A binder for this site on bacterial type-4 uracil-DNA glycosylase has to cover a largely helical surface where nonpolar side chains lie among lysines and arginines. Burying the nonpolar groups is generally favorable, whereas burying a charge without a partner is costly. All structures and effects on binding described here are computed predictions, plausible but not measured.

Target sequence: MTHHPSPITDSGDRRGEIMSLDWVPLKARVVACTDCPLHAKRNKTVFGVGDEHADWLFVGEGPGADEDAQGEPFVGQAGKLLDNMLAAIQLKRGTNVYIANILKCRPPGNRNPEPREALQCEPYLHRQIELIHPKLIIALGKVAAANLLATDSSVAGMRGRVHQYRGIPLIVTYHPAYLLRNLADKAKAWADLCFAVRTMAGLDPPPGGT

Starting binder sequence: EEEDEDEDGELSASDLDITPEELADMKEYLKKNLGMSDKEVKKAFSSKKALRKHIKEIFEKNQ

The predicted pose of the binder on its target:
Amino acid sequence: MTHHPSPITDSGDRRGEIMSLDWVPLKARVVACTDCPLHAKRNKTVFGVGDEHADWLFVGEGPGADEDAQGEPFVGQAGKLLDNMLAAIQLKRGTNVYIANILKCRPPGNRNPEPREALQCEPYLHRQIELIHPKLIIALGKVAAANLLATDSSVAGMRGRVHQYRGIPLIVTYHPAYLLRNLADKAKAWADLCFAVRTMAGLDPPPGGT
Amino acid sequence: EEEDEDEDGELSASDLDITPEELADMKEYLKKNLGMSDKEVKKAFSSKKALRKHIKEIFEKNQ
């Protein structure tokens, strides 16, 4: 039985339709999505997971093999490191944290996404960000940062500053998969997380009570 | 190749290839959010090996 990969769909109102969806229909649309060729080889879409009202949004590149099989983001070895990074700043998956990726479908062989694939998938993350309304976005790695900021700078060139995604503060750090192989850069990632904590504290000052 | 510098000093920002502000953020987080004393913070930053061990301990507490 031959499968028929769908071409990239570009209806004139596709973004408008996606941006009108609340959580339940949005997830249903992502689960059933065939709007780019990646659907043909995926096992499951990886919508995202966490607190739908989170202050913290972590954005990675896309699903790997474990994520594709389970339908959840960051559940392999890189995901375990991400959980440790969250715990290191007293955060926990699911509590005031949401985790998502640029792509909802695994690219074959874990290759980097093609620009057209990222563009076609981008409205889903855009709508999720509107629904979550986070105070701070953490872009994990160059692919996530480049897609959210529309730049082609390195992580090294983008870290240490507060960027903006549609008016929401954004901080760039290394992807956990990269950090598995690079102990020295774990210290830099730790600095980025500490910077994020200070940035978050400045965004939500203590209640002015009196 | 690690350098073996057993001095009674602290790592500088340049030793870690980060800005002085980033180093200060790391130290402030350890003090304010984890409750570490100034002495404990100085020990954590006494060498690249000490820092790596400390970061590993923090990250592995949740395994």

In the starting 63-residue minibinder, M26 and L30 of helix 1 and I55, I58 and F59 of helix 3 surround target W190. Binder E22 and D25 form salt bridges with target R159 and R198, respectively, and the loop before helix 1 meets target K188. Each step mutates the best design so far.

## Step 1: I55->F

I55->F, in helix 3, is predicted to be neutral and is not kept. Phenylalanine retains the isoleucine's contacts with target A187 and W190 and also reaches L183 and K186. Elsewhere, binder L16 and M26 gain contacts, while D25 loses target C194 and F59 loses target L81, so gains and losses may cancel.

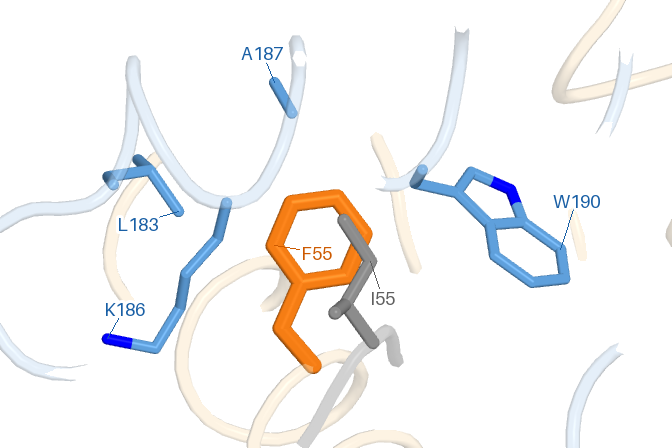
I55->F, with the old side chain in gray, the new one in orange, and target L183, K186, A187 and W190 in blue. The close-ups each come from a single predicted structure, whose polar contacts are dashed; the discussion ignores those that don't recur across predictions.

## Step 2: M26->Q, L51->D

With M26->Q and L51->D, the design ranks far lower than the start, and no reliable binding mode emerges. Glutamine puts a polar amide where methionine lay against target W190 and A191, and aspartate adds a charge at a helix 3 position that had no consistent target contact. Either could be responsible.

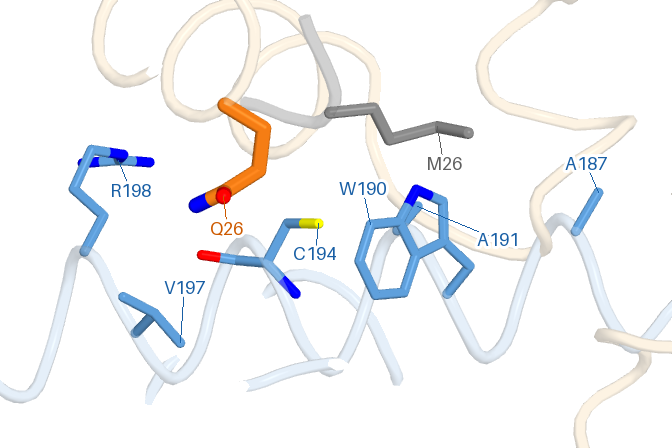
M26->Q, overlaid on the earlier pose, near target W190, A191 and C194.

## Step 3: Y29->L, N33->Q, F59->L

Together, Y29->L, N33->Q and F59->L are predicted to be strongly deleterious. In helix 1, Y29 normally hydrogen-bonds to the backbone of target A88 and covers I89, C194 and V197, while binder N33 only grazes the target. In helix 3, F59 rests on target L81, M85 and W190. The variant cannot be placed with confidence, perhaps because leucines fail to fill the space of the aromatic rings.

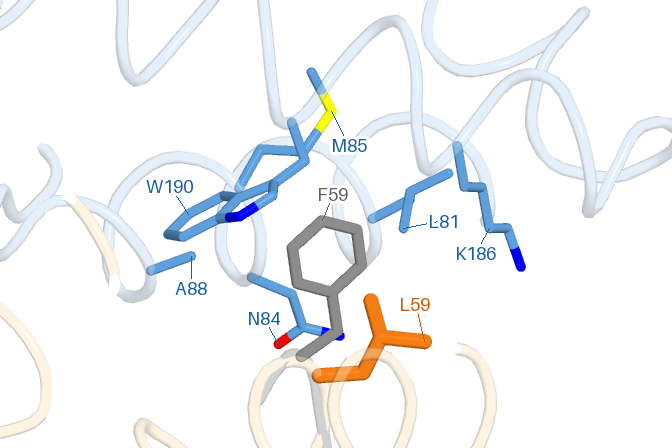
F59->L, overlaid on the earlier pose, among target L81, N84, M85 and W190.

## Step 4: Y29->M

Y29->M alone gives a poorer predicted binder, whose placement is uncertain. Methionine is nonpolar, but it has neither a hydroxyl for the backbone of target A88 nor a flat ring to lay over I89, C194 and V197. Hydrophobicity alone therefore seems insufficient here.

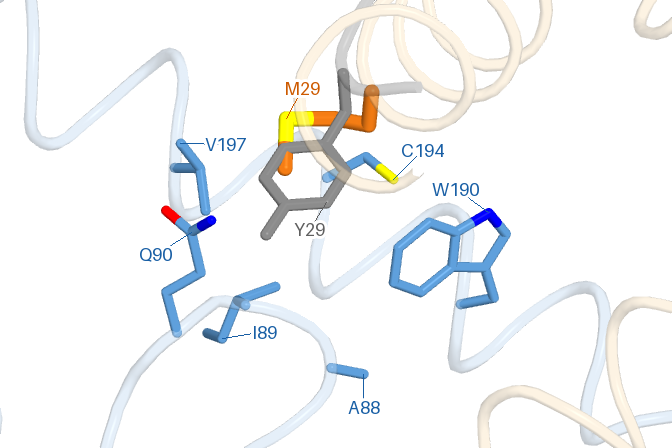
Y29->M beside target A88, I89, C194 and V197.

## Step 5: D25->E, M26->N, Y29->M

Predicted affinity decreases sharply with D25->E, M26->N and Y29->M, all in helix 1, and the complex is poorly defined. Glutamate keeps the charge that paired with target R198 but lengthens its reach, and asparagine brings a short polar group to target W190 and A191. These mutations probably compound the loss of the tyrosine.

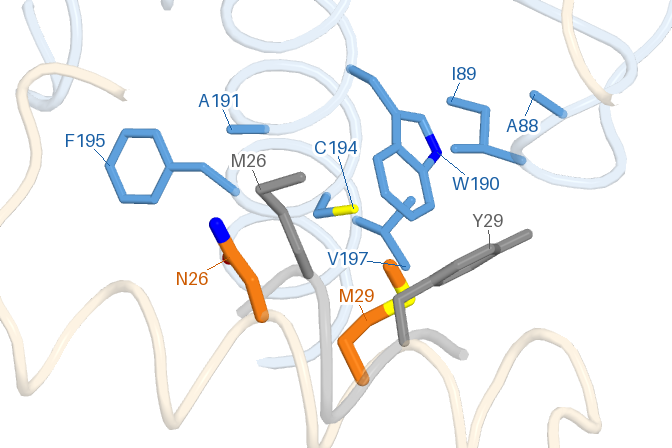
Y29->M and M26->N with target A88, I89, W190, A191 and C194.

## Step 6: I18->M

The loop mutation I18->M is predicted to be beneficial, and this variant replaces the start as the best design so far. Both side chains lie against target K188, so the contacts do not explain the gain. Flexible, unbranched methionine may simply fit better along the lysine's hydrocarbon stem.

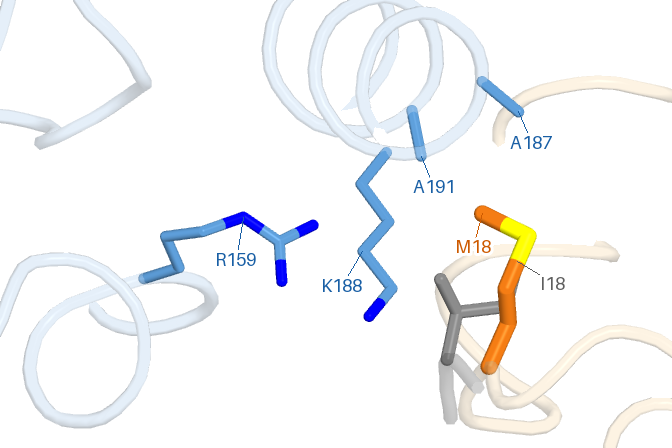
I18->M near target R159, A187, K188 and A191.

## Step 7: E22->Q, A24->K, I55->L

The combination of E22->Q, A24->K and I55->L ranks far lower and has no dependable pose. Glutamine removes the charge that paired with target R159. Lysine, at a helix 1 position with no regular target contact, makes the binder more positive toward a site rich in basic residues. Leucine reshapes the contact with target K186, A187 and W190. These effects cannot be separated.

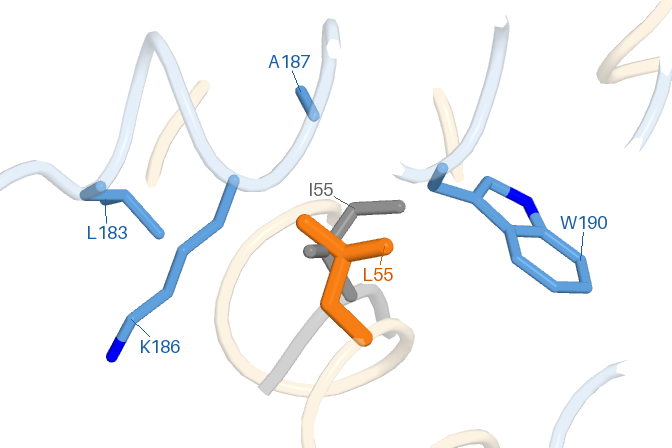
I55->L with target L183, K186, A187 and W190.

## Step 8: I58->V, F59->L

Pairing I58->V with F59->L is predicted to be highly damaging, and the binding mode becomes unclear. Both mutations shrink helix 3 side chains, the first against target A88 and W190, the second against L81, M85, K186 and W190. Underfilling is a plausible cause. F59->L also occurs in step 3, but neither step isolates it.

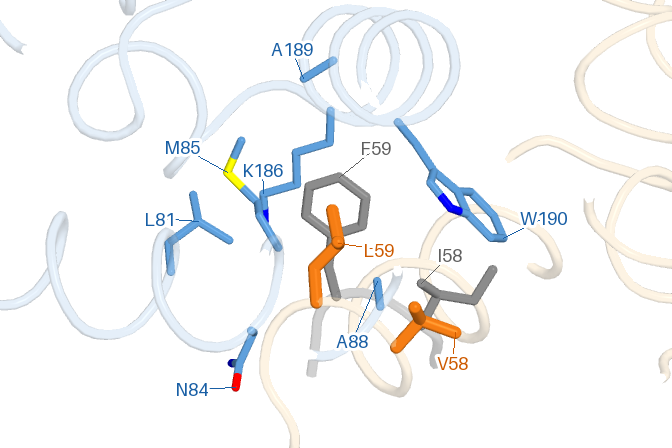
F59->L and I58->V facing target L81, M85, A88 and W190.

## Step 9: D25->Y, M26->K, I55->A

D25->Y, M26->K and I55->A yield a much poorer predicted binder with no settled position on the target. Tyrosine cannot keep the salt bridge to target R198, lysine brings a charge to nonpolar target W190 and A191, and alanine removes most of the bulk facing target K186, A187 and W190. Any of these could contribute.

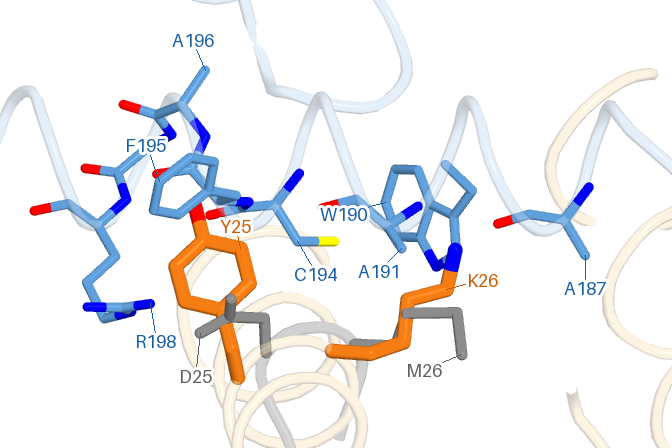
M26->K and D25->Y, overlaid on the earlier pose, with target W190, A191, C194, F195 and R198.

## Step 10: M26->Q, N33->Y, I55->M

With M26->Q, N33->Y and I55->M, predicted affinity decreases greatly, and no trustworthy complex results. The original N33 makes a backbone hydrogen bond with target Q90, while binder M26 and I55 both touch target W190. Every variant with a polar or charged residue at binder position 26 ranks far lower, which suggests a need for nonpolar contact there, although other mutations are always present.

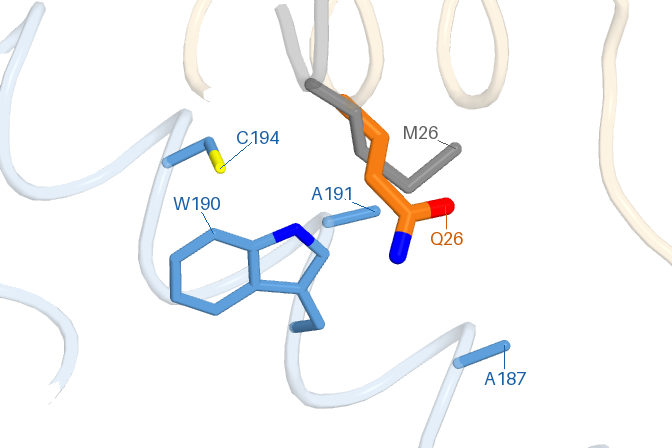
M26->Q beside target A187, W190, A191 and C194.

## Step 11: N33->H, I55->V, I58->L

N33->H, I55->V and I58->L are jointly predicted to be advantageous and are carried forward with M18. Histidine only brushes target Q90, without the former backbone hydrogen bond. Valine still meets target K186, A187 and W190, leucine still meets target A88 and W190, and binder L51 now reaches target A187. Helix 3 may be seated better, but no single mutation can be credited.

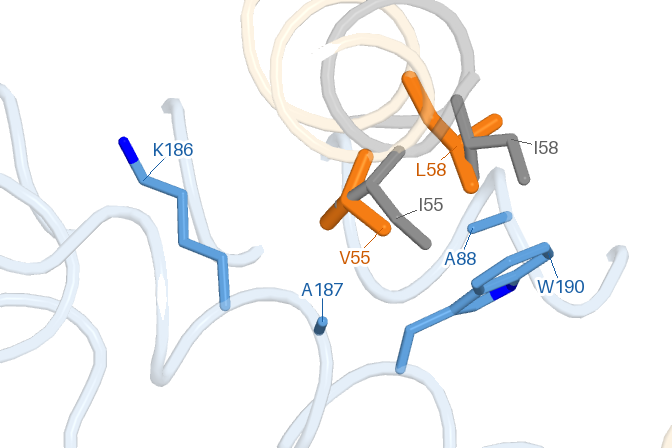
I55->V and I58->L with target A88, K186, A187 and W190.

## Step 12: L51->F

L51->F, in helix 3, ranks far lower than the best design so far. There, leucine touches target A187 and W190, whereas phenylalanine keeps only A187. Binder H33 gains a backbone hydrogen bond with target Q90, which evidently does not compensate. The rigid ring may fit poorly in the available space.

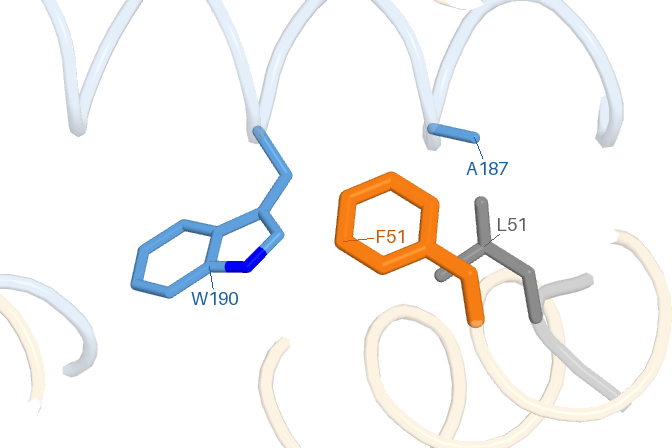
L51->F next to target A187 and W190.

## Step 13: L51->Y

L51->Y is predicted to be strongly deleterious. Like phenylalanine, tyrosine retains target A187 and loses W190. Because the outcome is similar with or without a hydroxyl, aromatic size or shape is the likelier problem, and leucine stays.

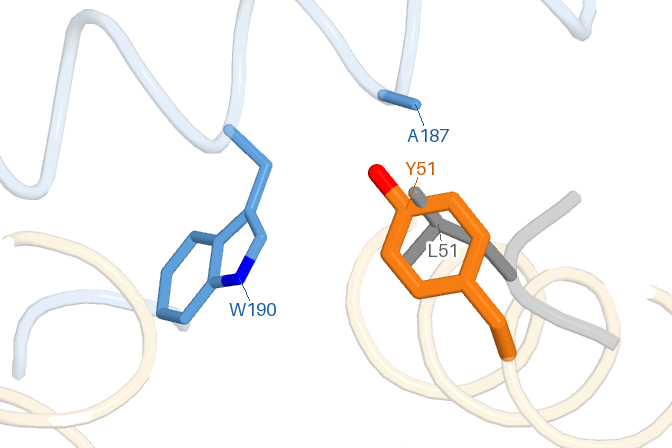
L51->Y next to target A187 and W190.

## Step 14: L34->K, F45->Y

Predicted affinity increases with L34->K in helix 1 and F45->Y in helix 2, and both are kept. Lysine gives up the leucine's contacts with target I89 and Q90 and merely skims A88. Tyrosine hydrogen-bonds to target W190, where phenylalanine offered only nonpolar contact, and binder H33 gains a backbone hydrogen bond with target Q90. The new bonds may outweigh the lost packing, though neither mutation is tested alone.

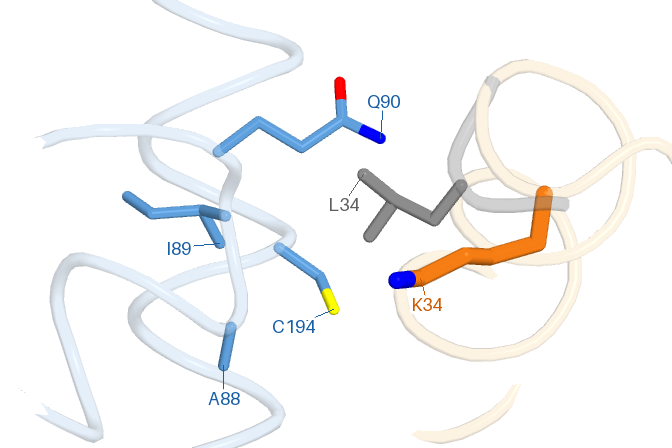
L34->K near target A88, I89, Q90 and C194.

## Step 15: M18->L, L51->D

M18->L with L51->D makes a far poorer predicted binder, which lacks a well-defined pose and is discarded. In the loop, leucine replaces a methionine lying against target A187 and K188. In helix 3, aspartate puts a charge where leucine touched target A187. Partly burying that charge could be costly, consistent with step 2, but both variants carry another mutation.

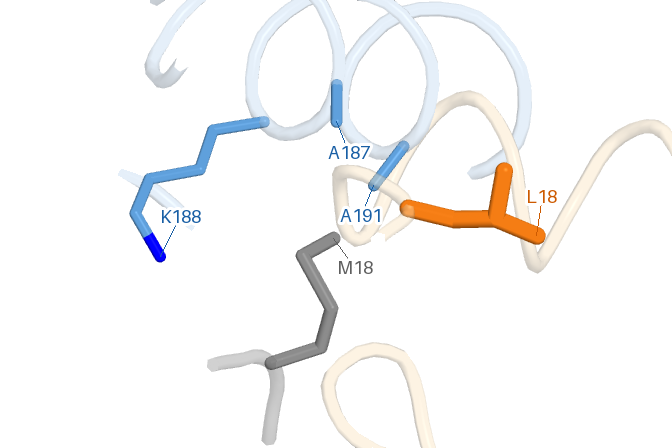
M18->L, overlaid on the earlier pose, with target A187, K188 and A191.

## The resulting design and its interface

The best design overall comes from step 14 and ranks far higher than the start, with a confidently predicted interface. It carries I18->M, N33->H, L34->K, F45->Y, I55->V and I58->L.

Final binder sequence: EEEDEDEDGELSASDLDMTPEELADMKEYLKKHKGMSDKEVKKAYSSKKALRKHVKELFEKNQ

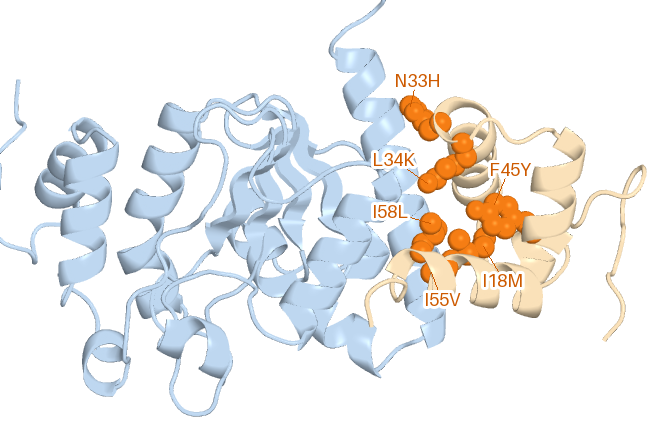
The final complex, with the target in pale blue, the binder in pale orange, and side chains that differ from the start as orange spheres.

The predictions favor a closely fitted, mostly nonpolar enclosure of target W190. On the binder, this means methionine at 26, medium-sized aliphatic residues at 51, 55 and 58, and phenylalanine at 59, which also reaches target L81, M85 and L193. Tyrosine suits position 29, where it combines broad packing with a hydrogen bond to the backbone of target A88, and appears to suit position 45, where it bonds to target W190. At the rim, the favored design has methionine at 18 and the acidic residues E22, D25 and E60, paired with target R159, R198 and K186, respectively.

The clearest predicted liabilities are phenylalanine or tyrosine at binder position 51 and methionine at 29, while extra bulk at 55 brings no gain. Combined mutations also argue, less firmly, against polar or charged residues at 26, aspartate at 51, smaller side chains at 58 and 59, and removal of the acids at 22 and 25.